Engineer: The site on this fibronectin type-III domain-containing protein from Odontellaceae mixes acidic side chains with nonpolar patches, spread over strands and loops. How does a helical minibinder cover such a surface when burying a charge without a partner is costly?

The target sequence is: MAPGKPPKPAFVESTETVLTVEFSPLEDDSIESYDLCWKEYPRTWEDAEQSVTIEKAKFSGKKKVKAEAEDLTPGTTYTIRLVAKDGAGTRGEPGEELIVDTDSVSCGPKKSSCTIS

The starting binder, 76 residues long, is: SLLMLYYIYKEERAIYKALAEETLEEIKRAMAEGSPEAQRLIPILMRDFNYYLFMRRFYRQQTKETKEAYEAALAQ

This is the structural model for those sequences.
Amino acid sequence: MAPGKPPKPAFVESTETVLTVEFSPLEDDSIESYDLCWKEYPRTWEDAEQSVTIEKAKFSGKKKVKAEAEDLTPGTTYTIRLVAKDGAGTRGEPGEELIVDTDSVSCGPKKSSCTIS
Amino acid sequence: SLLMLYYIYKEERAIYKALAEETLEEIKRAMAEGSPEAQRLIPILMRDFNYYLFMRRFYRQQTKETKEAYEAALAQ
């Protein structure tokens, strides 16, 4: 019996190389982990998927869970989704996709003014 | 074996994480300085930074695969 479809992750914050999202875990005790999956926007999941596993200890008993996609390229559009897994490692149907950008590398608080100073 | 490889890959990833973070910091300092010398360094530093990010991703994947293989072997 495959786990249910997790929710679309909600955007929390970004840096040049990290995207932080949050989600509400499913109320299904058979779920032992979630994969937070990401890829660069124009690539396919088959070619470009990266992931990190969120173990039960990190989501058990919590209404909201934060997770990070790391090692990202600055100034780049990413697609992010969640997949729940049971104790046998069976992946459920993937959740809805979030599309979000990492920050570009910049020289300070002024976004358009690097050449002025 | 598999467990030893796992720890080797974890350590490699940590090294490239530190290198990537240091290089990004250096890029930001060069951008803030704005001198002609600093501006010439930025593309060189960006190349190094992208390489370190690639290596971090590579070793993260190797770490994940090795852990999965080790756990699969234990289940046998």

Analyst: It has to match charge and shape together, using its first and second helices. None of these binders has been made or tested, so every structure and binding effect here is a prediction.

Engineer: What does F49Y do to the starting design?

Analyst: It is predicted to be very harmful. The binder's Phe49, on the second helix, rests against the target's Pro74, and with tyrosine no reliable binding arrangement emerges. The added hydroxyl may lack room or a partner in this nonpolar contact.

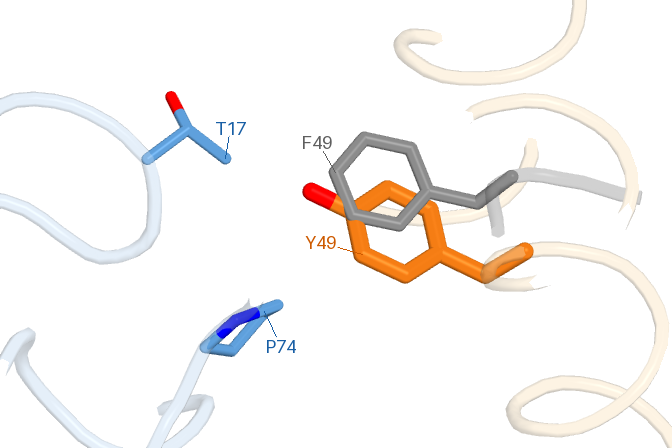
F49Y near the target's Thr17 and Pro74, with the old side chain gray, the new one orange and target residues blue. Dashes in these pictures mark polar contacts in a single prediction; the text counts only contacts that most of the models share.

Engineer: And R60D, farther along that helix?

Analyst: That is predicted to be harmful. The binder's Arg60 lies against the target's Trp38, hydrogen-bonds to Gln50 and forms a salt bridge with Asp71. The mutant's placement is uncertain, plausibly because aspartate is short and brings negative charge toward Asp71.

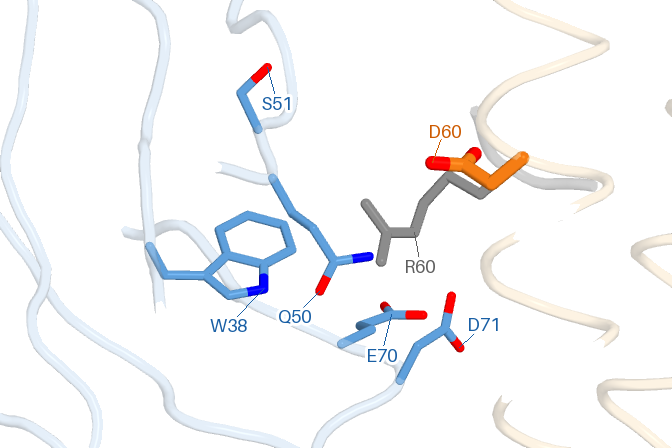
R60D with the target's Trp38, Gln50 and Asp71.

Engineer: How about R56K with R57Y?

Analyst: The pair is predicted to be harmful. Both arginines engage the target's Asp71, Arg56 through a salt bridge and Arg57 through a backbone hydrogen bond. Lysine keeps the charge and tyrosine drops it, but without a dependable model of the complex, neither can be singled out.

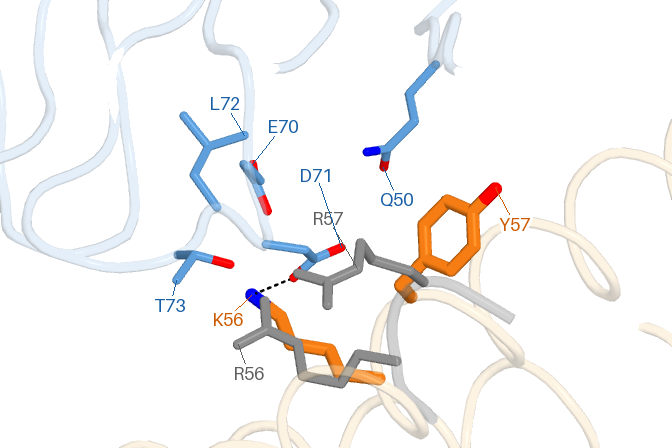
R56K and R57Y around the target's Glu70, Asp71 and Thr73.

Engineer: What happens with M31F and R60E?

Analyst: Predicted binding suffers greatly. The binder's Met31, on the first helix, nestles against the target's Val105, Ser106 and Cys107, where a rigid ring might fit poorly. Glutamate also reverses the charge at binder position 60, as aspartate does. The mutant finds no clear position, and either replacement could be responsible.

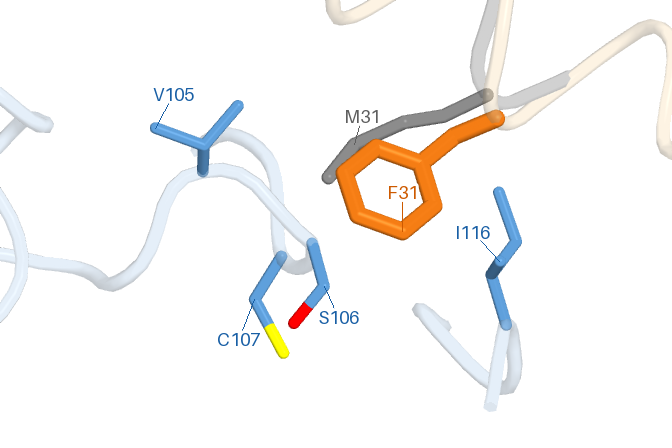
M31F beside the target's Val105, Ser106 and Cys107.

Engineer: Does K28R with K64I change anything?

Analyst: Yes, it is predicted to be very harmful. The binder's Lys28 pairs with the target's Glu16, and its Lys64 hydrogen-bonds to Ser51. Arginine could in principle keep the salt bridge, whereas isoleucine's side chain cannot hydrogen-bond. The complex is too uncertain to show which matters.

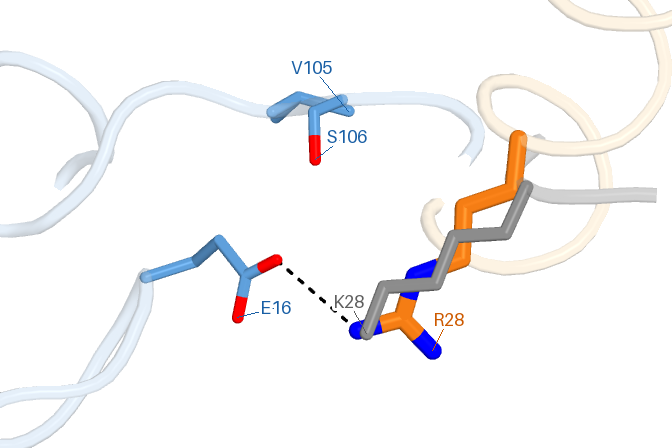
K28R near the target's Glu16, Val105 and Ser106.

Engineer: What about L53V and R57M?

Analyst: Together they are predicted to do great harm, leaving no trustworthy docking. The binder's Leu53 only grazes the target's Thr17 and the loop from Asp71 to Pro74, and valine has less reach. Methionine lacks the donors Arg57 offers to that loop's backbone, so both replacements may loosen the same region.

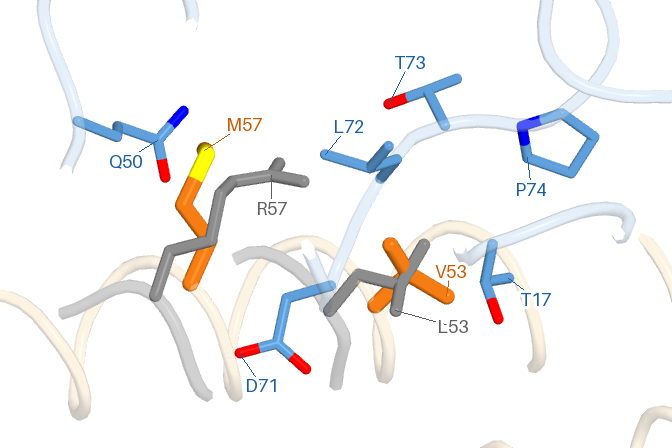
L53V and R57M along the target's loop from Asp71 to Pro74.

Engineer: And R13K, on the first helix?

Analyst: It is predicted to be very helpful, and the mutant becomes the best design so far. Oddly, the binder's Arg13 forms salt bridges with the target's Glu70 and Asp71, while Lys13 holds no lasting contact. The binder's Arg56 gains a bridge to Glu70, and its Lys64 loses the bond to Ser51. Perhaps two arginines crowd these acids, though the contacts don't fully explain so large a gain.

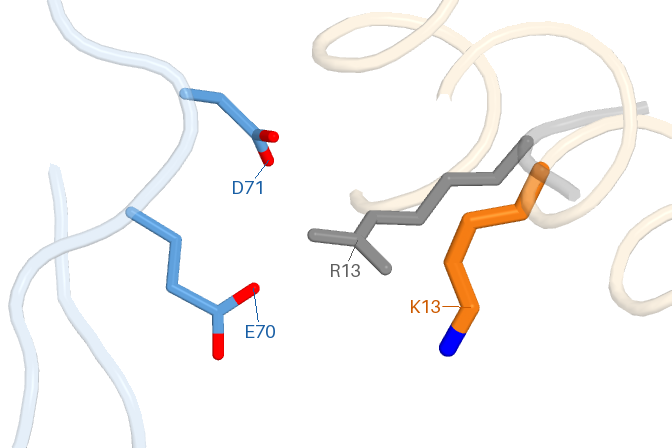
R13K with the target's Glu70 and Asp71.

Engineer: With Lys13 carried forward, how do A32V and R57H fare?

Analyst: They are predicted to be very harmful, and the binder's location becomes uncertain. Its Arg57 now lies along the target's Asp71 and hydrogen-bonds to that residue's backbone and to Thr73. Histidine, shorter and mostly neutral, probably cannot do the same. Valine also adds bulk where the binder's Ala32 brushes the target's Cys107, so the cause stays open.

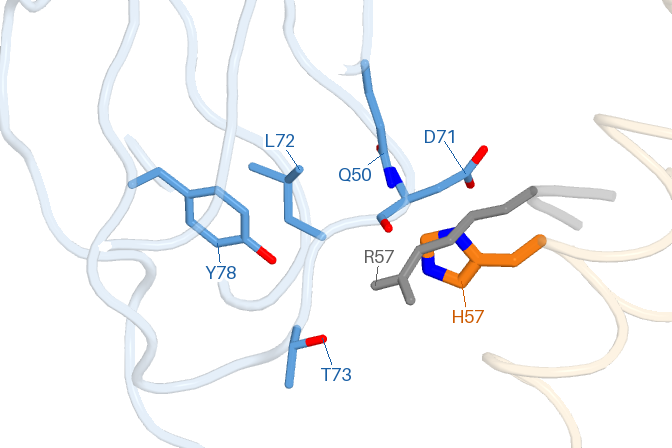
R57H among the target's Gln50, Asp71 and Thr73.

Engineer: What do the threonines in R57T and K64T do?

Analyst: The prediction is that they are harmful. The binder's Thr57 merely skims the target's Asp71, without arginine's hydrogen bonds, and Thr64 loses a faint touch on Ser51. The binder shifts, gaining contacts at Asp71 and Pro74 while its Met31 leaves the target's Cys114 and Ile116. Short side chains may fail to hold it in register.

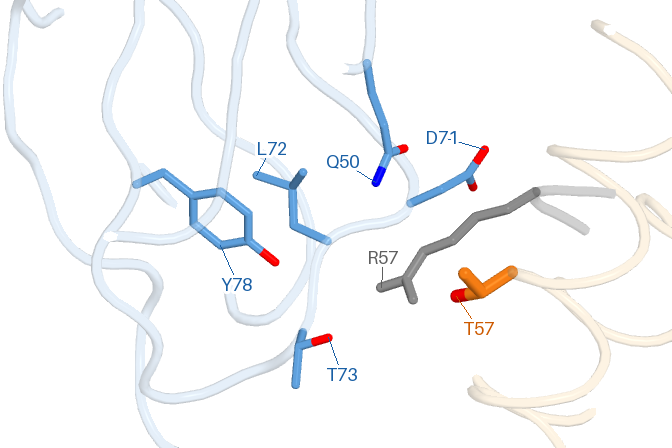
R57T near the target's Gln50, Asp71 and Thr73.

Engineer: And R56A with K64Q?

Analyst: This mutant is predicted to be helpful and is now the best design so far. Ala56 gives up arginine's salt bridges to the target's Glu70 and Asp71, but the binder's Lys13 takes them over. Gln64 lightly meets the target's Thr53, and the binder's Glu71 comes close to the like-charged target Glu55. Less competition for the acids is a plausible reason, though neither replacement is seen alone.

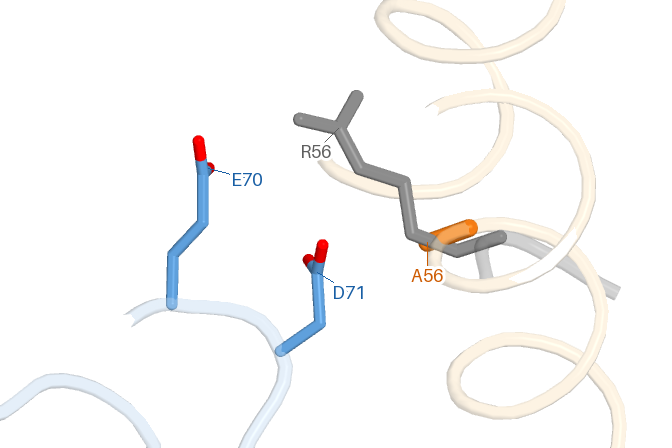
R56A beside the target's Glu70 and Asp71.

Engineer: Keeping those, what comes of K13N and K28D?

Analyst: A very harmful result is predicted. The binder's Asn13 offers only a hydrogen bond to the target's Asp71 in place of the salt bridges, and Asp28 loses the pairing with Glu16. The binder's Arg60 picks up Glu70 but releases Gln50, and its Met31 loses some packing. Removing positive charge opposite both acidic patches likely costs too much.

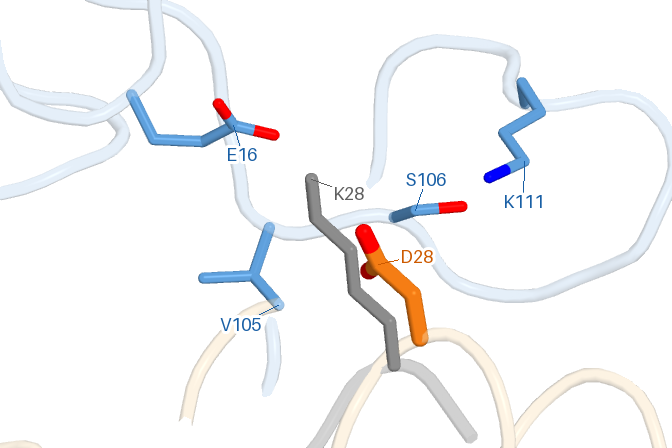
K28D near the target's Glu16, Val105 and Ser106.

Engineer: How about A20I and A32S, both on the first helix?

Analyst: They are predicted to be helpful, giving a new best design so far. Ile20 just reaches the target's Thr17 and Asp71, where alanine has no stable contact, and Ser32 grazes Cys107 as alanine does. On the second helix, Leu53, Ala56 and Gln64 settle against the target's Leu72, Asp71 and Val52, respectively. The pair seems to seat the binder more snugly, but the credit can't be divided.

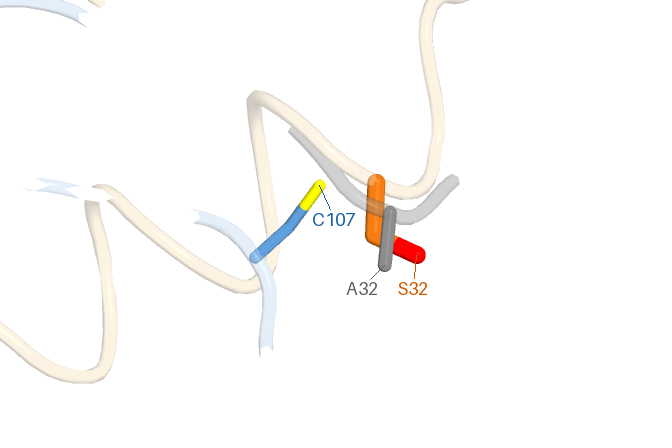
A32S beside the target's Cys107.

Engineer: Building on that design, what about K28Q and F49W?

Analyst: The combination is predicted to be very harmful. The binder's Gln28 reduces the salt bridge with the target's Glu16 to a hydrogen bond. Trp49 keeps Pro74 but loses phenylalanine's contact with Thr17, and the recent packing at Leu72 and Val52 disappears. Lost charge, a bulkier ring or both could be at work.

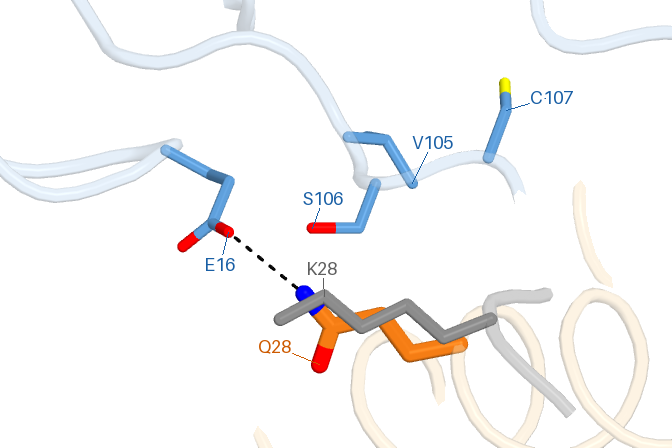
K28Q with the target's Glu16, Val105 and Cys107.

Engineer: What do A56R and R60Y give?

Analyst: Great harm is predicted, with no convincing bound arrangement. Arginine returns where the binder's Ala56 sits against the target's Asp71, and tyrosine removes Arg60's salt bridge to that same acid. Earlier designs dock with Arg56, so I suspect position 60 more, although this mutant doesn't separate them.

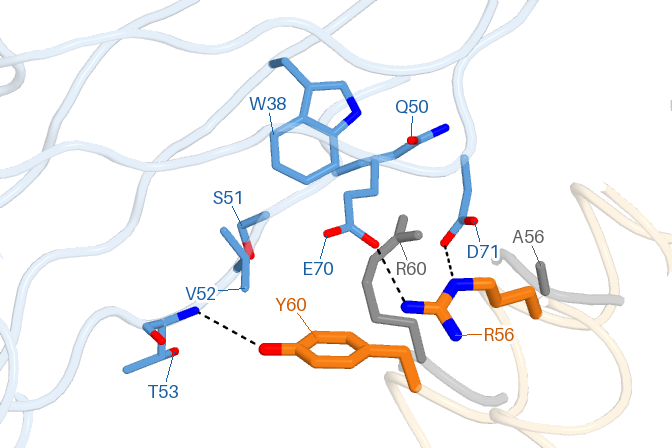
A56R and R60Y near the target's Trp38, Gln50, Glu70 and Asp71.

Engineer: And K13Y together with K17Y?

Analyst: Those are predicted to be harmful. The binder's Tyr13 hydrogen-bonds to the target's Glu70 and Asp71, but without lysine's charge, and Tyr17 stays peripheral, like Lys17. The binder's Gln64 also loses its hold on the target's Ser51 backbone and Val52. Neutral donors appear to suit this acidic patch less well.

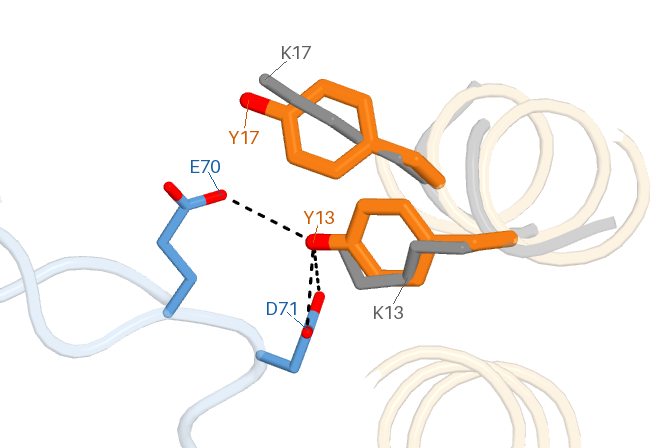
K13Y and K17Y facing the target's Glu70 and Asp71.

Engineer: What does L24A do by itself?

Analyst: It is predicted to be very harmful. The binder's Leu24 fits against the target's Glu16 and Val105, and alanine maintains neither contact. Nearby Met31 loses the target's Thr115 and Ile116, and new contacts from the binder's Lys17 and Ile20 don't compensate. Leucine's bulk probably helps seat the first helix.

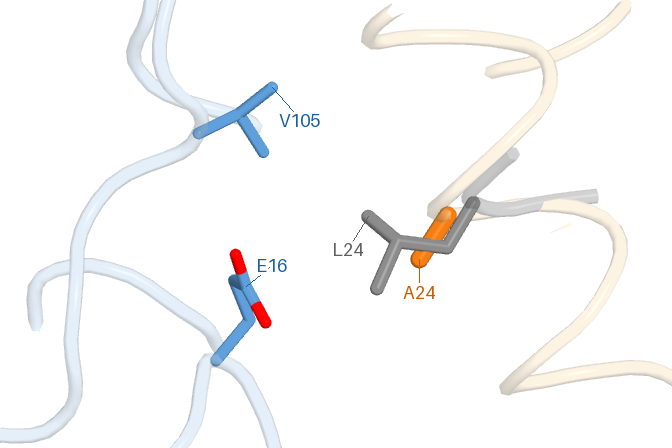
L24A with the target's Glu16 and Val105.

Engineer: And R60L alone?

Analyst: That too is predicted to be very harmful, and no credible complex results. Leucine might still meet the target's Trp38, but it can neither hydrogen-bond to Gln50 nor pair with Asp71. This suggests that a nonpolar surface alone is not enough there.

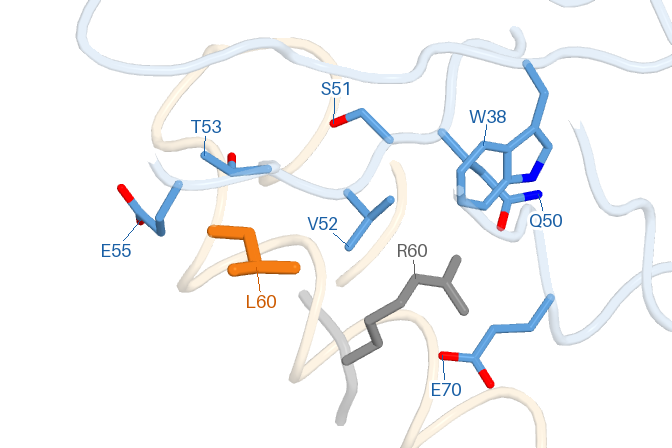
R60L, laid onto the earlier design's pose, near the target's Trp38, Gln50 and Glu70.

Engineer: How does K17E with R60I turn out?

Analyst: Here the predicted harm is again large, and the docking is unresolved. Isoleucine lacks Arg60's polar interactions, just as leucine does, which may suffice. Glutamate also puts negative charge where the binder's Lys17 borders the target's Glu70, but its share is unknown.

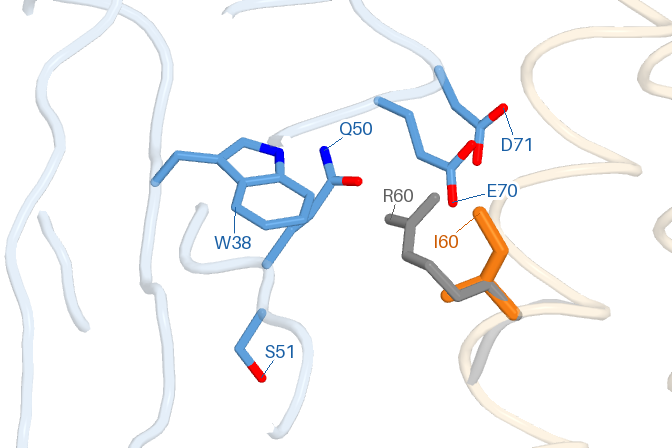
R60I, laid onto the earlier design's pose, near the target's Trp38, Gln50 and Asp71.

Engineer: What about L24I and Q64E?

Analyst: The mutant is predicted to be harmful. The binder's Ile24 keeps the target's Glu16 but loses Val105, perhaps because it branches closer to the backbone. Glu64 stays against the target's Val52 but loses the hydrogen bond to Ser51's backbone, plausibly for lack of glutamine's amide donor. Either loss could matter.

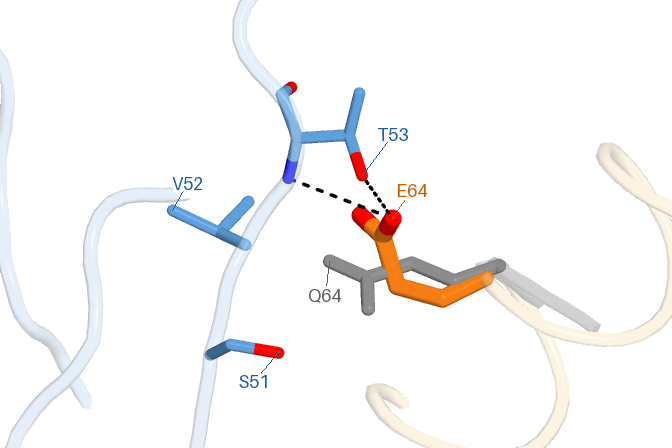
Q64E along the target's Ser51, Val52 and Thr53.

Engineer: Which design comes out best overall?

Analyst: The one carrying R13K, A20I, A32S, R56A and K64Q. Its predicted binding is far better than the starting design's, and its interface is modelled with confidence.

Its sequence is: SLLMLYYIYKEEKAIYKALIEETLEEIKRAMSEGSPEAQRLIPILMRDFNYYLFMARFYRQQTQETKEAYEAALAQ

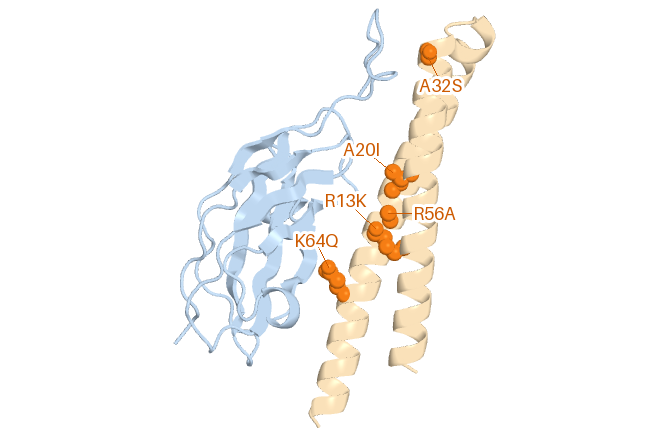
The whole final complex, with the target pale blue, the binder pale orange and side chains that differ from the start as orange spheres.

Engineer: So what does this target want from a binder?

Analyst: The predictions favor long, positive side chains facing its acids. That means binder Lys13 at the target's Glu70 and Asp71, Lys28 at Glu16, and Arg60 spanning Trp38, Gln50 and Asp71. The binder's Arg57 adds hydrogen bonds to the Asp71 backbone and Thr73, though it and Lys28 are only ever replaced alongside another residue.

They also favor closely fitted nonpolar groups: binder Leu24 at the target's Val105, Met31 between Val105, Cys107 and Ile116, Phe49 at Thr17 and Pro74, and Leu53 at Leu72. The best design combines these with a small residue at binder position 56 and a neutral amide at 64, though its Glu71 remains near the target's Glu55.

The predictions disfavor acidic or purely nonpolar residues at binder position 60, shrinking Leu24 and adding a hydroxyl to Phe49. Piling arginines around the target's Glu70 and Asp71 also looks less favorable than placing fewer of them well.